The target was a cupin domain-containing protein.

Target sequence: MPSARKETAPVTIDTPAYAARLVELGGFTVAYETIRIQHDAAPFFKGLPDDRCPCPHWGLVVAGQLTLHYSDHDETIEAGETYYAPAGHLPSSLAGTELITFSPTDQINEVNAVLAAN

Starting nanobody, numbered sequentially along the chain: QVQLVESGGGLAKPGGSLRLSCVATGTLSNIIAMGWYRQAPGKDRELVAEIFRKHLLIYADSVKGRFTISRDDAKNAVYLQMSDLKSEDTAVYYCNIDDLRYIGKRYEQRNYWGQGTRVTVSS

A model of the two together, with the target as the first chain:
């Protein structure tokens, strides 16, 4: 499939706190994410290398604000900006943040298995 | 087949307390959310309280400070401690659990609802 849109992508999670729709395009998983409630994501990454996300992401902040926390610095991405998140990040965001994220499918599947168990 | 068994509803006076319990039976994979919704006569169903994953607690503004949600992972149970009850809390309360299942190299959410337990607060 050469293209996707948020409105028709399969729902993976849809809860009062967080929603995500995932579709695979060309060996990458595209995630349409909505963070409805601001929260600390660090507990969800327990069990990954250094308890941080090892999967690289390329993305767009559609609305709101994303902060990527690294061991030695933070990066803040505003609405309308594209970004690259190398391994070693923890995400946080304002309530109402919407993201489109591209990740290598095999790597993000390993991460998602850990997140699902937390 | 997953079933949610609710208990603890009933009649209370204003200022009173009730504790709702919901126990899931059957096989769940990874519970992503557990919570309580309510529906009063003539109104839409509304969120009362929810636990997202194991850490994020969400409360409706109308119950904040009066209600406490908790979960017991060993029993796949979720509880709602209701204190300082008001007539406006009168409703049927529904347990809701979202399970995240891994099938065919993708995750799929399954949503389960209880049958409801009635709470009546009257003088």
């Amino acid at each position: 499939m050469p293209s996707a849109r948020k409105e028709t992508a399969p729902v993976t999670i849809d809860t009062p706190a967080y929603a995500a729709r995932l579709v695979e395009l060309g060996g990458f998983t595209v995630a349409y994410e909505t963070i409805r409630i601001q929260h600390d994501a660090a507990p969800f990454f327990k069990g990954l290398p250094d308890d941080r996300c090892p999967c690289p992401h390329w993305g767009l902040v559609v609305a709101g604000q994303l902060t990527l926390h690294y061991s030695d610095h933070d990066e803040t991405i505003e609405a309308g900006e594209t970004y690259y998140a190398p391994a070693g990040h923890l995400p946080s965001s304002l309530a109402g943040t919407e993201l489109i994220t591209f990740s290598p499918t095999d790597q993000i599947n390993e991460v998602n298995a850990v997140l699902a168990a937390n | 087949q997953v079933q949610l068994v609710e208990s603890g509803g009933g009649l209370a006076k204003p200022g009173g307390s009730l504790r709702l319990s919901c126990v899931a039976t059957g096989t769940l994979s990874n519970i992503i959310a557990m919570g309580w919704y309510r529906q009063a006569p003539g109104k839409d169903r509304e969120l009362v309280a929810e636990i997202f994953r194991k850490h994020l607690l969400i409360y409706a503004d109308s119950v904040k400070g009066r209600f406490t949600i908790s979960r017991d992972d060993a029993k796949n149970a979720v509880y709602l401690q209701m204190s300082d009850l008001k007539s406006e809390d009168t409703a049927v309360y529904y347990c809701n659990i979202d399970d995240l299942r891994y099938i065919g190299k993708r995750y799929e959410q399954r949503n389960y609802w209880g049958q409801g337990t009635r709470v009546t607060v009257s003088s």

All structures and effects here were computed, so each verdict reflects a predicted interface and never a laboratory measurement.

## Aspartate at 54

Let's begin in CDR2 with K54D, which was predicted to diminish binding sharply. The binder's Lys54 had only grazed target Ala117 and Asn118, yet with aspartate no reliable pose emerged. Reversing the charge may have mattered, but those faint contacts hardly explained so large a loss.

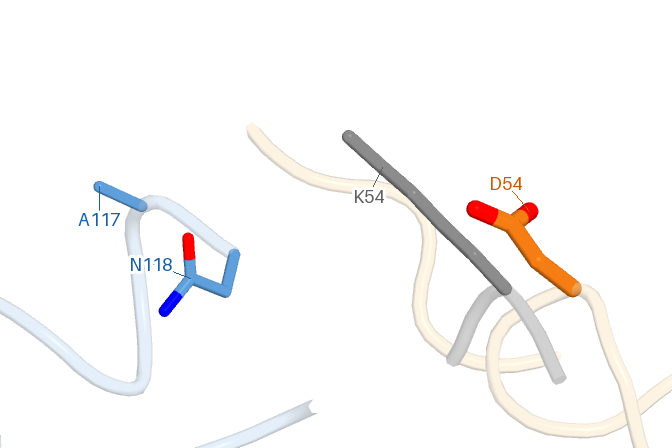
K54D beside target Ala117 and Asn118, with the old side chain gray, the new one orange and target residues blue. Each close-up shows one of several predicted models, with close polar atoms joined by dashes; a bond that most other predictions lack is treated as absent in the text.

## Leucine at 54

K54L also underperformed badly in silico, again leaving no trustworthy pose. Leucine is uncharged, so an added negative charge could not account for both results. Lysine's positive charge or flexible reach perhaps suited this spot, and it stayed.

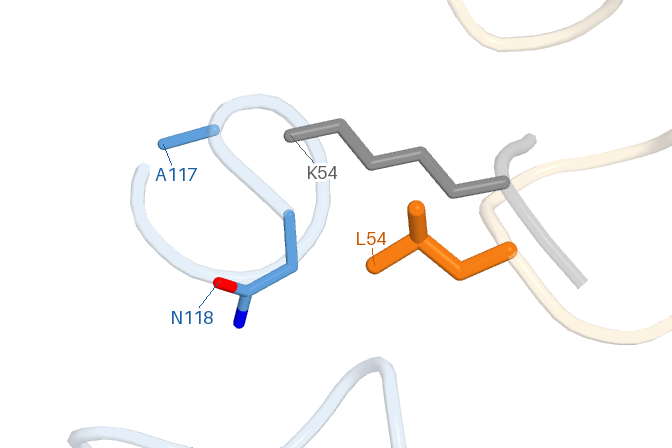
K54L with target Ala117 and Asn118.

## Isoleucine at 30

N30I, in CDR1, left the modelled interaction about as strong as before. Asparagine and isoleucine both rested against target Ala116, so extra hydrophobicity apparently added little. The starting design remained the current lead.

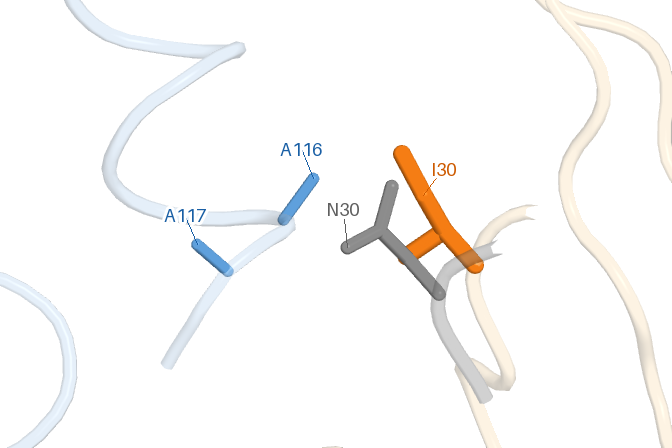
N30I with target Ala116 and Ala117.

## Arginine at 100

L100R, in CDR3, was computed to be unfavorable. Leucine had packed against target Thr12, Ile13 and Ala116, which arginine merely brushed. Binder Arg53 and Gln109 also lost hydrogen bonds to the backbone of target Leu115 and Thr12, respectively. A long, charged side chain probably fitted this largely nonpolar patch poorly, and leucine was retained.

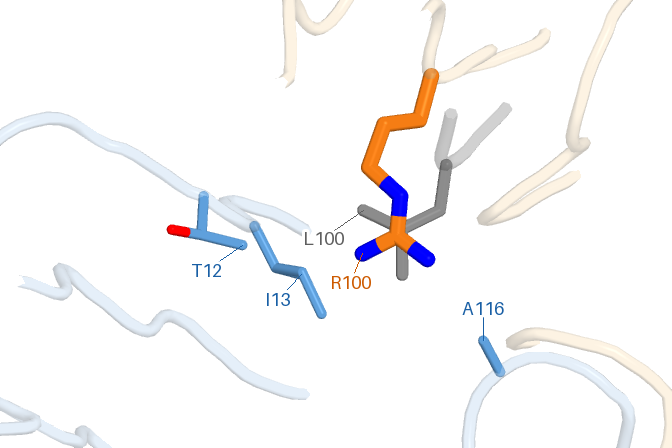
L100R with target Thr12, Ile13 and Ala116.

## Aspartate at 33

Back in CDR1, A33D made no real difference to predicted binding. Aspartate lay against target Thr15 just as alanine had, suggesting room for a short polar group. The mutation was not kept.

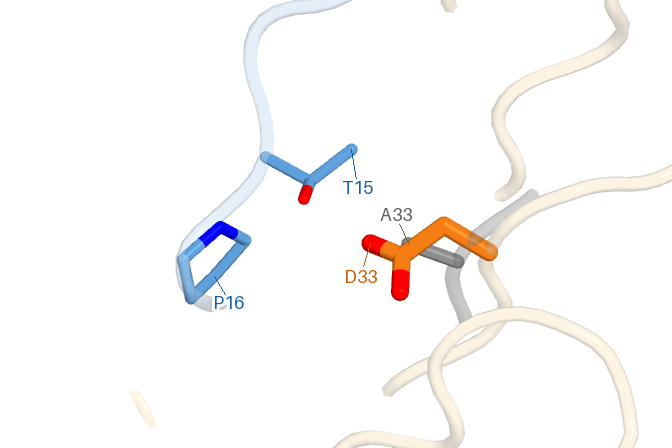
A33D with target Thr15 and Pro16.

## Tryptophan at 107

The CDR3 mutant Y107W outperformed the current lead in silico. Tyrosine had packed on Asn112 and Ala116 of a target helix. Tryptophan kept both, added Ala113, and made a backbone hydrogen bond to target Thr12. Its broader ring plausibly covered more of the surface left open by the small alanines. This mutant became the current lead.

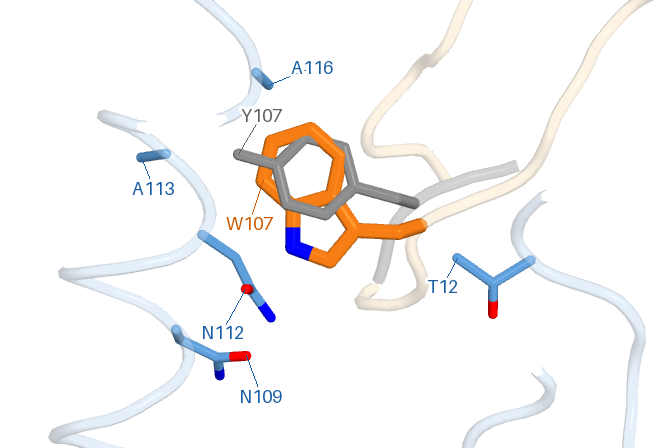
Y107W with target Thr12, Asn109, Asn112, Ala113 and Ala116.

## Serine at 98, glycine at 102

D98S/Y102G, both in CDR3, was computed to be roughly neutral. Binder Asp98 had only skimmed target Thr15, and Tyr102 target Asn109; neither replacement held a steady contact. The bond from binder Trp107 to target Thr12 vanished too, so it seemed dispensable. Neither mutation went forward.

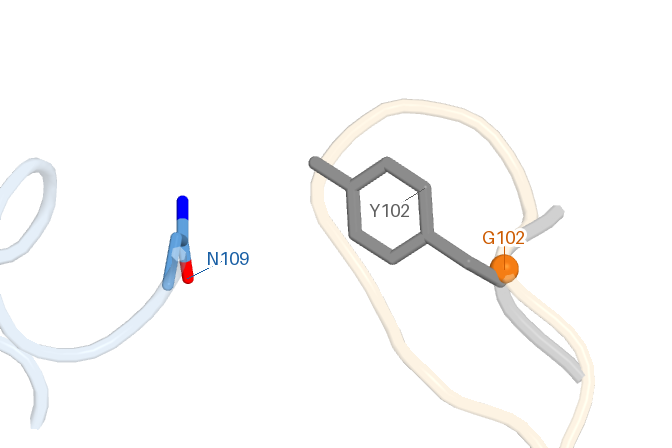
Y102G with target Asn109.

## Valine at 56, phenylalanine at 102

With L56V/Y102F, the modelled interaction got stronger. In CDR2, valine packed on target His39 as leucine had, while neighboring binder His55 gained a hydrogen bond to the backbone of target Asp40. In CDR3, phenylalanine settled against target Asn109, which tyrosine had scarcely reached.

Either trimming position 56 or removing the hydroxyl at 102 could have allowed a closer fit. We can't divide the credit, and both mutations joined the current lead.

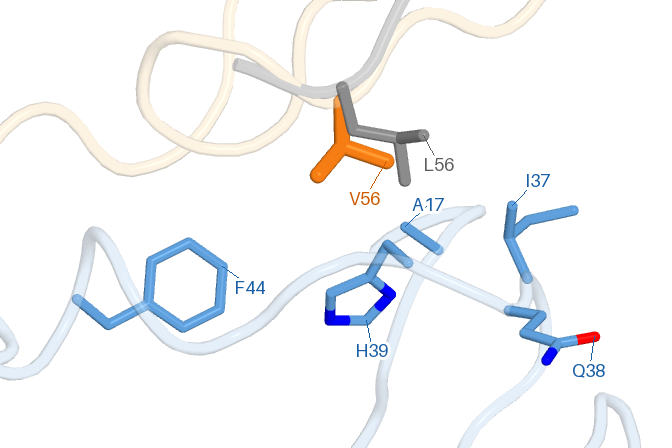
L56V with target Ala17, Ile37, Gln38, His39 and Phe44.

## Alanine at 52

F52A was predicted to diminish binding severely. This CDR2 phenylalanine had bridged target Thr15, Ala17, Tyr18 and Phe44, whereas alanine made only glancing contact with Ala17. In CDR3, Asp98 picked up target Thr15, but Leu100 lost target Thr12 and Gln109 lost target Asp14. The ring looked like a central anchor among aromatic neighbors, and it stayed.

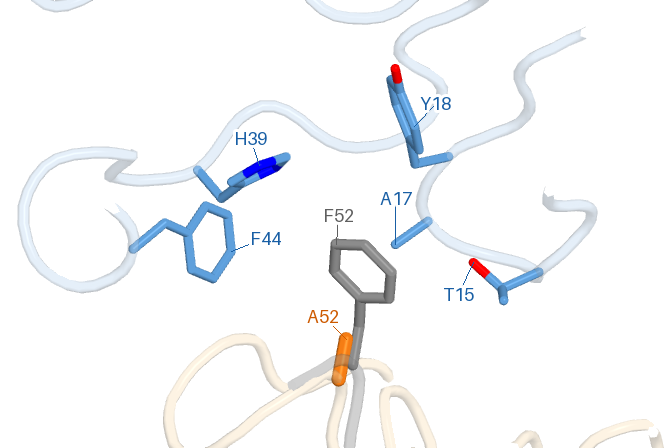
F52A with target Thr15, Ala17, Tyr18, His39 and Phe44.

## Glycine at 53

One residue along, R53G was predicted to boost binding. Arginine had packed on target Phe44 and hydrogen-bonded to the backbone of target Leu115; glycine just grazed Phe44 and Asn118. But look at the rest of the binder: Ile32 now packed on target Ala116, and Lys54 bonded to the backbone of target Ala117.

Less bulk, or glycine's backbone freedom, may have let the loops settle against the end of the target helix. A residue with good contacts can still hinder its neighbors. The mutation was carried forward.

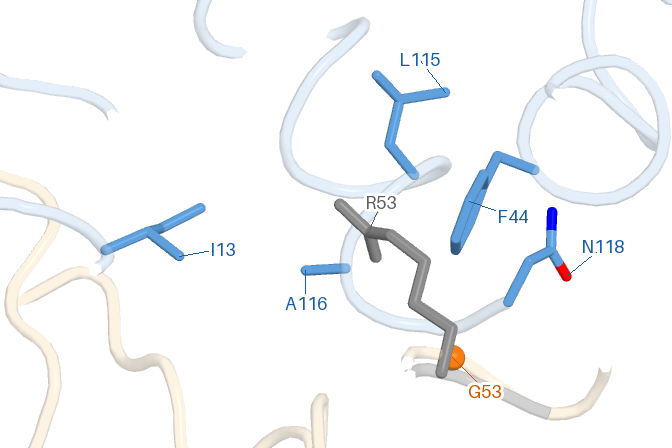
R53G with target Ile13, Phe44, Leu115, Ala116 and Asn118.

## Leucine at 33

A33L was computed to be strongly unfavorable. Leucine all but lost alanine's contact with target Thr15, and the pose shifted. Binder Ile31 and Phe102 found new contacts, but Ile32 left target Ile13 and Ala116, and framework Leu47 left target Pro16. Since aspartate had been tolerated in an earlier background, leucine's greater nonpolar bulk was the likely problem. Alanine remained.

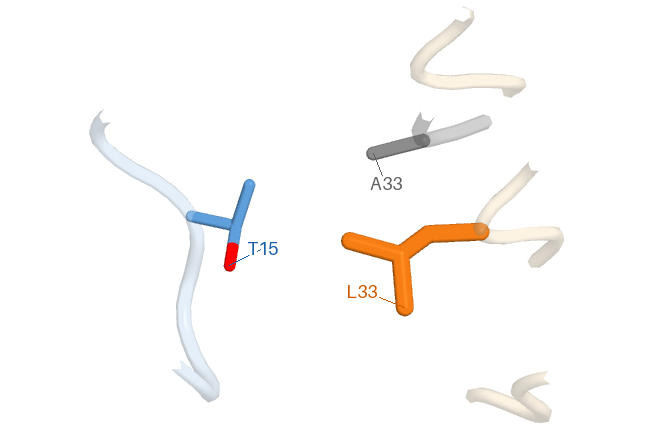
A33L with target Thr15.

## Histidine at 107

W107H made the modelled interaction much weaker. In the current lead, tryptophan hydrogen-bonded to target Asn109 and packed on Asn112 and Ala113. Histidine lost these and only brushed target Val11 and Thr12. Despite new contacts elsewhere, binder Asn30 and Ile32 came off target Ala116, and Leu47 off target Pro16.

Together with the tyrosine comparison, this suggested that a broad ring mattered more than aromaticity alone. Tryptophan was kept.

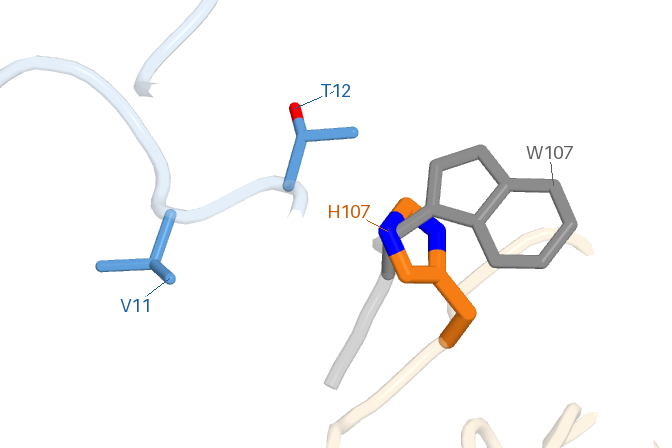
W107H with target Val11 and Thr12, the old binder laid onto the new pose.

## Glycine at 105

Predicted binding was essentially unchanged by K105G. Neither lysine nor glycine at this CDR3 position touched the target consistently, so there was presumably little to lose. The current lead stood.

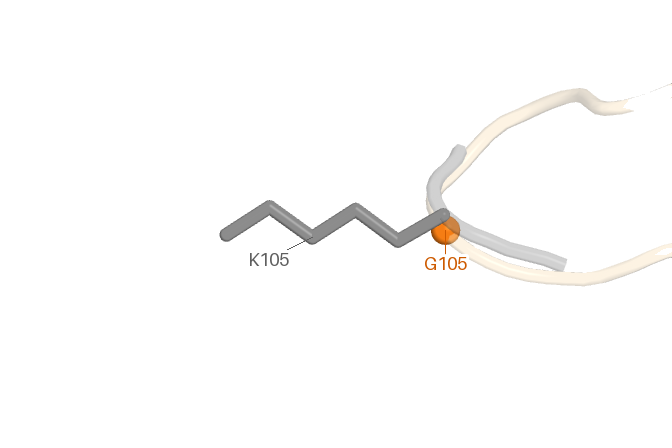
K105G, with no target residue near enough to be drawn.

## Histidine at 30, valine at 58

N30H/I58V underperformed in silico. Histidine kept asparagine's contact with target Ala116 and added Ala117. In CDR2, isoleucine had spanned target Pro16, Ala17 and Ile37, but the shorter valine reached only Ile37. Binder Trp107 also lost its bond to target Asn109. The reduced packing at 58 was a plausible cause, though neither mutation was tested alone. Both were dropped.

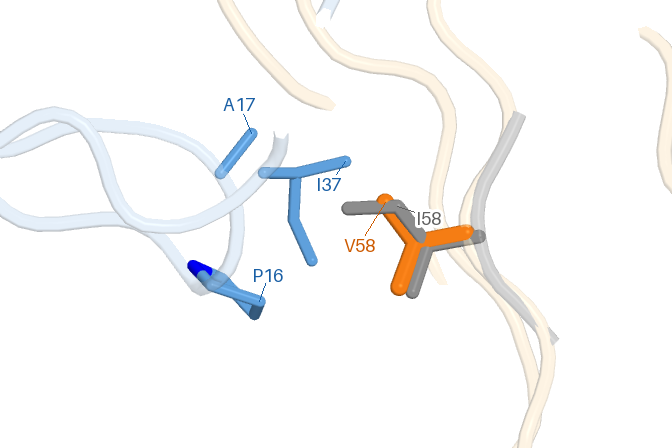
I58V with target Pro16, Ala17 and Ile37.

## Isoleucine at 55

For H55I, the computed effect was highly unfavorable. This CDR2 histidine had bonded to the backbone of target Asp40 and packed on Pro43 and Phe44. Isoleucine kept only Pro43, although binder Trp107 gained contact with target Thr12. The site seemed to need a flat ring with a hydrogen-bonding nitrogen, and isoleucine offers neither. Histidine stayed.

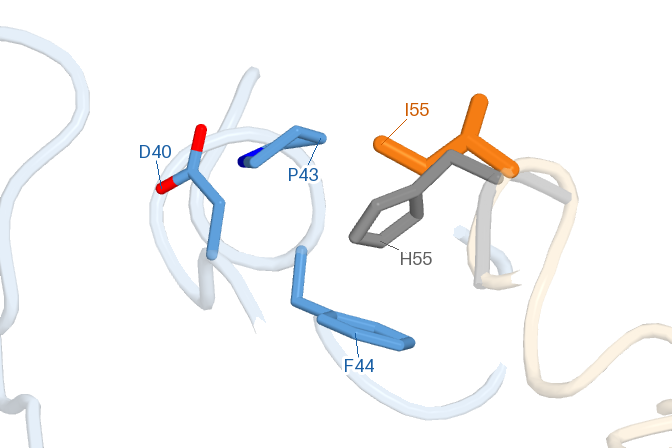
H55I with target Asp40, Pro43 and Phe44.

## What the target wanted

The best design overall carried R53G/L56V/Y102F/Y107W. It far outperformed the starting nanobody in silico, with a confidently predicted interface.

Final sequence: QVQLVESGGGLAKPGGSLRLSCVATGTLSNIIAMGWYRQAPGKDRELVAEIFGKHVLIYADSVKGRFTISRDDAKNAVYLQMSDLKSEDTAVYYCNIDDLRFIGKRWEQRNYWGQGTRVTVSS

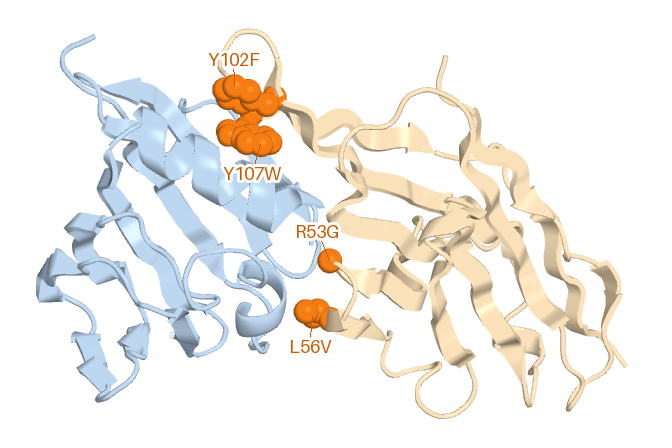
The final complex, with the target pale blue, the binder pale orange and side chains differing from the start as orange spheres.

So what should we take away? In CDR2, the predictions favored an aromatic anchor, Phe52, against target Thr15, Ala17, Tyr18, His39 and Phe44. Beside it they favored glycine at 53, lysine at 54 reaching the backbone of target Ala117, and histidine at 55 combining ring packing with a bond to target Asp40. Ile58 covered target Pro16, Ala17 and Ile37.

In CDR3, they favored a large ring, Trp107, against the helix bearing target Asn109, Asn112 and Ala113, and leucine over arginine at 100. Binder Val56 and Phe102 were supported only as a pair. Binder Gln109 bonded to the backbone of the target strand at Thr12 and Asp14, while Ile32, Leu47 and Glu50 supplied further packing, though none of these was varied.

Binder positions 30, 98 and 105 tolerated some change. The predictions argued against shrinking the rings at 52 or 107, putting leucine's bulk at 33, and exchanging Lys54 or His55 for plain hydrophobic side chains or Lys54 for an acidic one.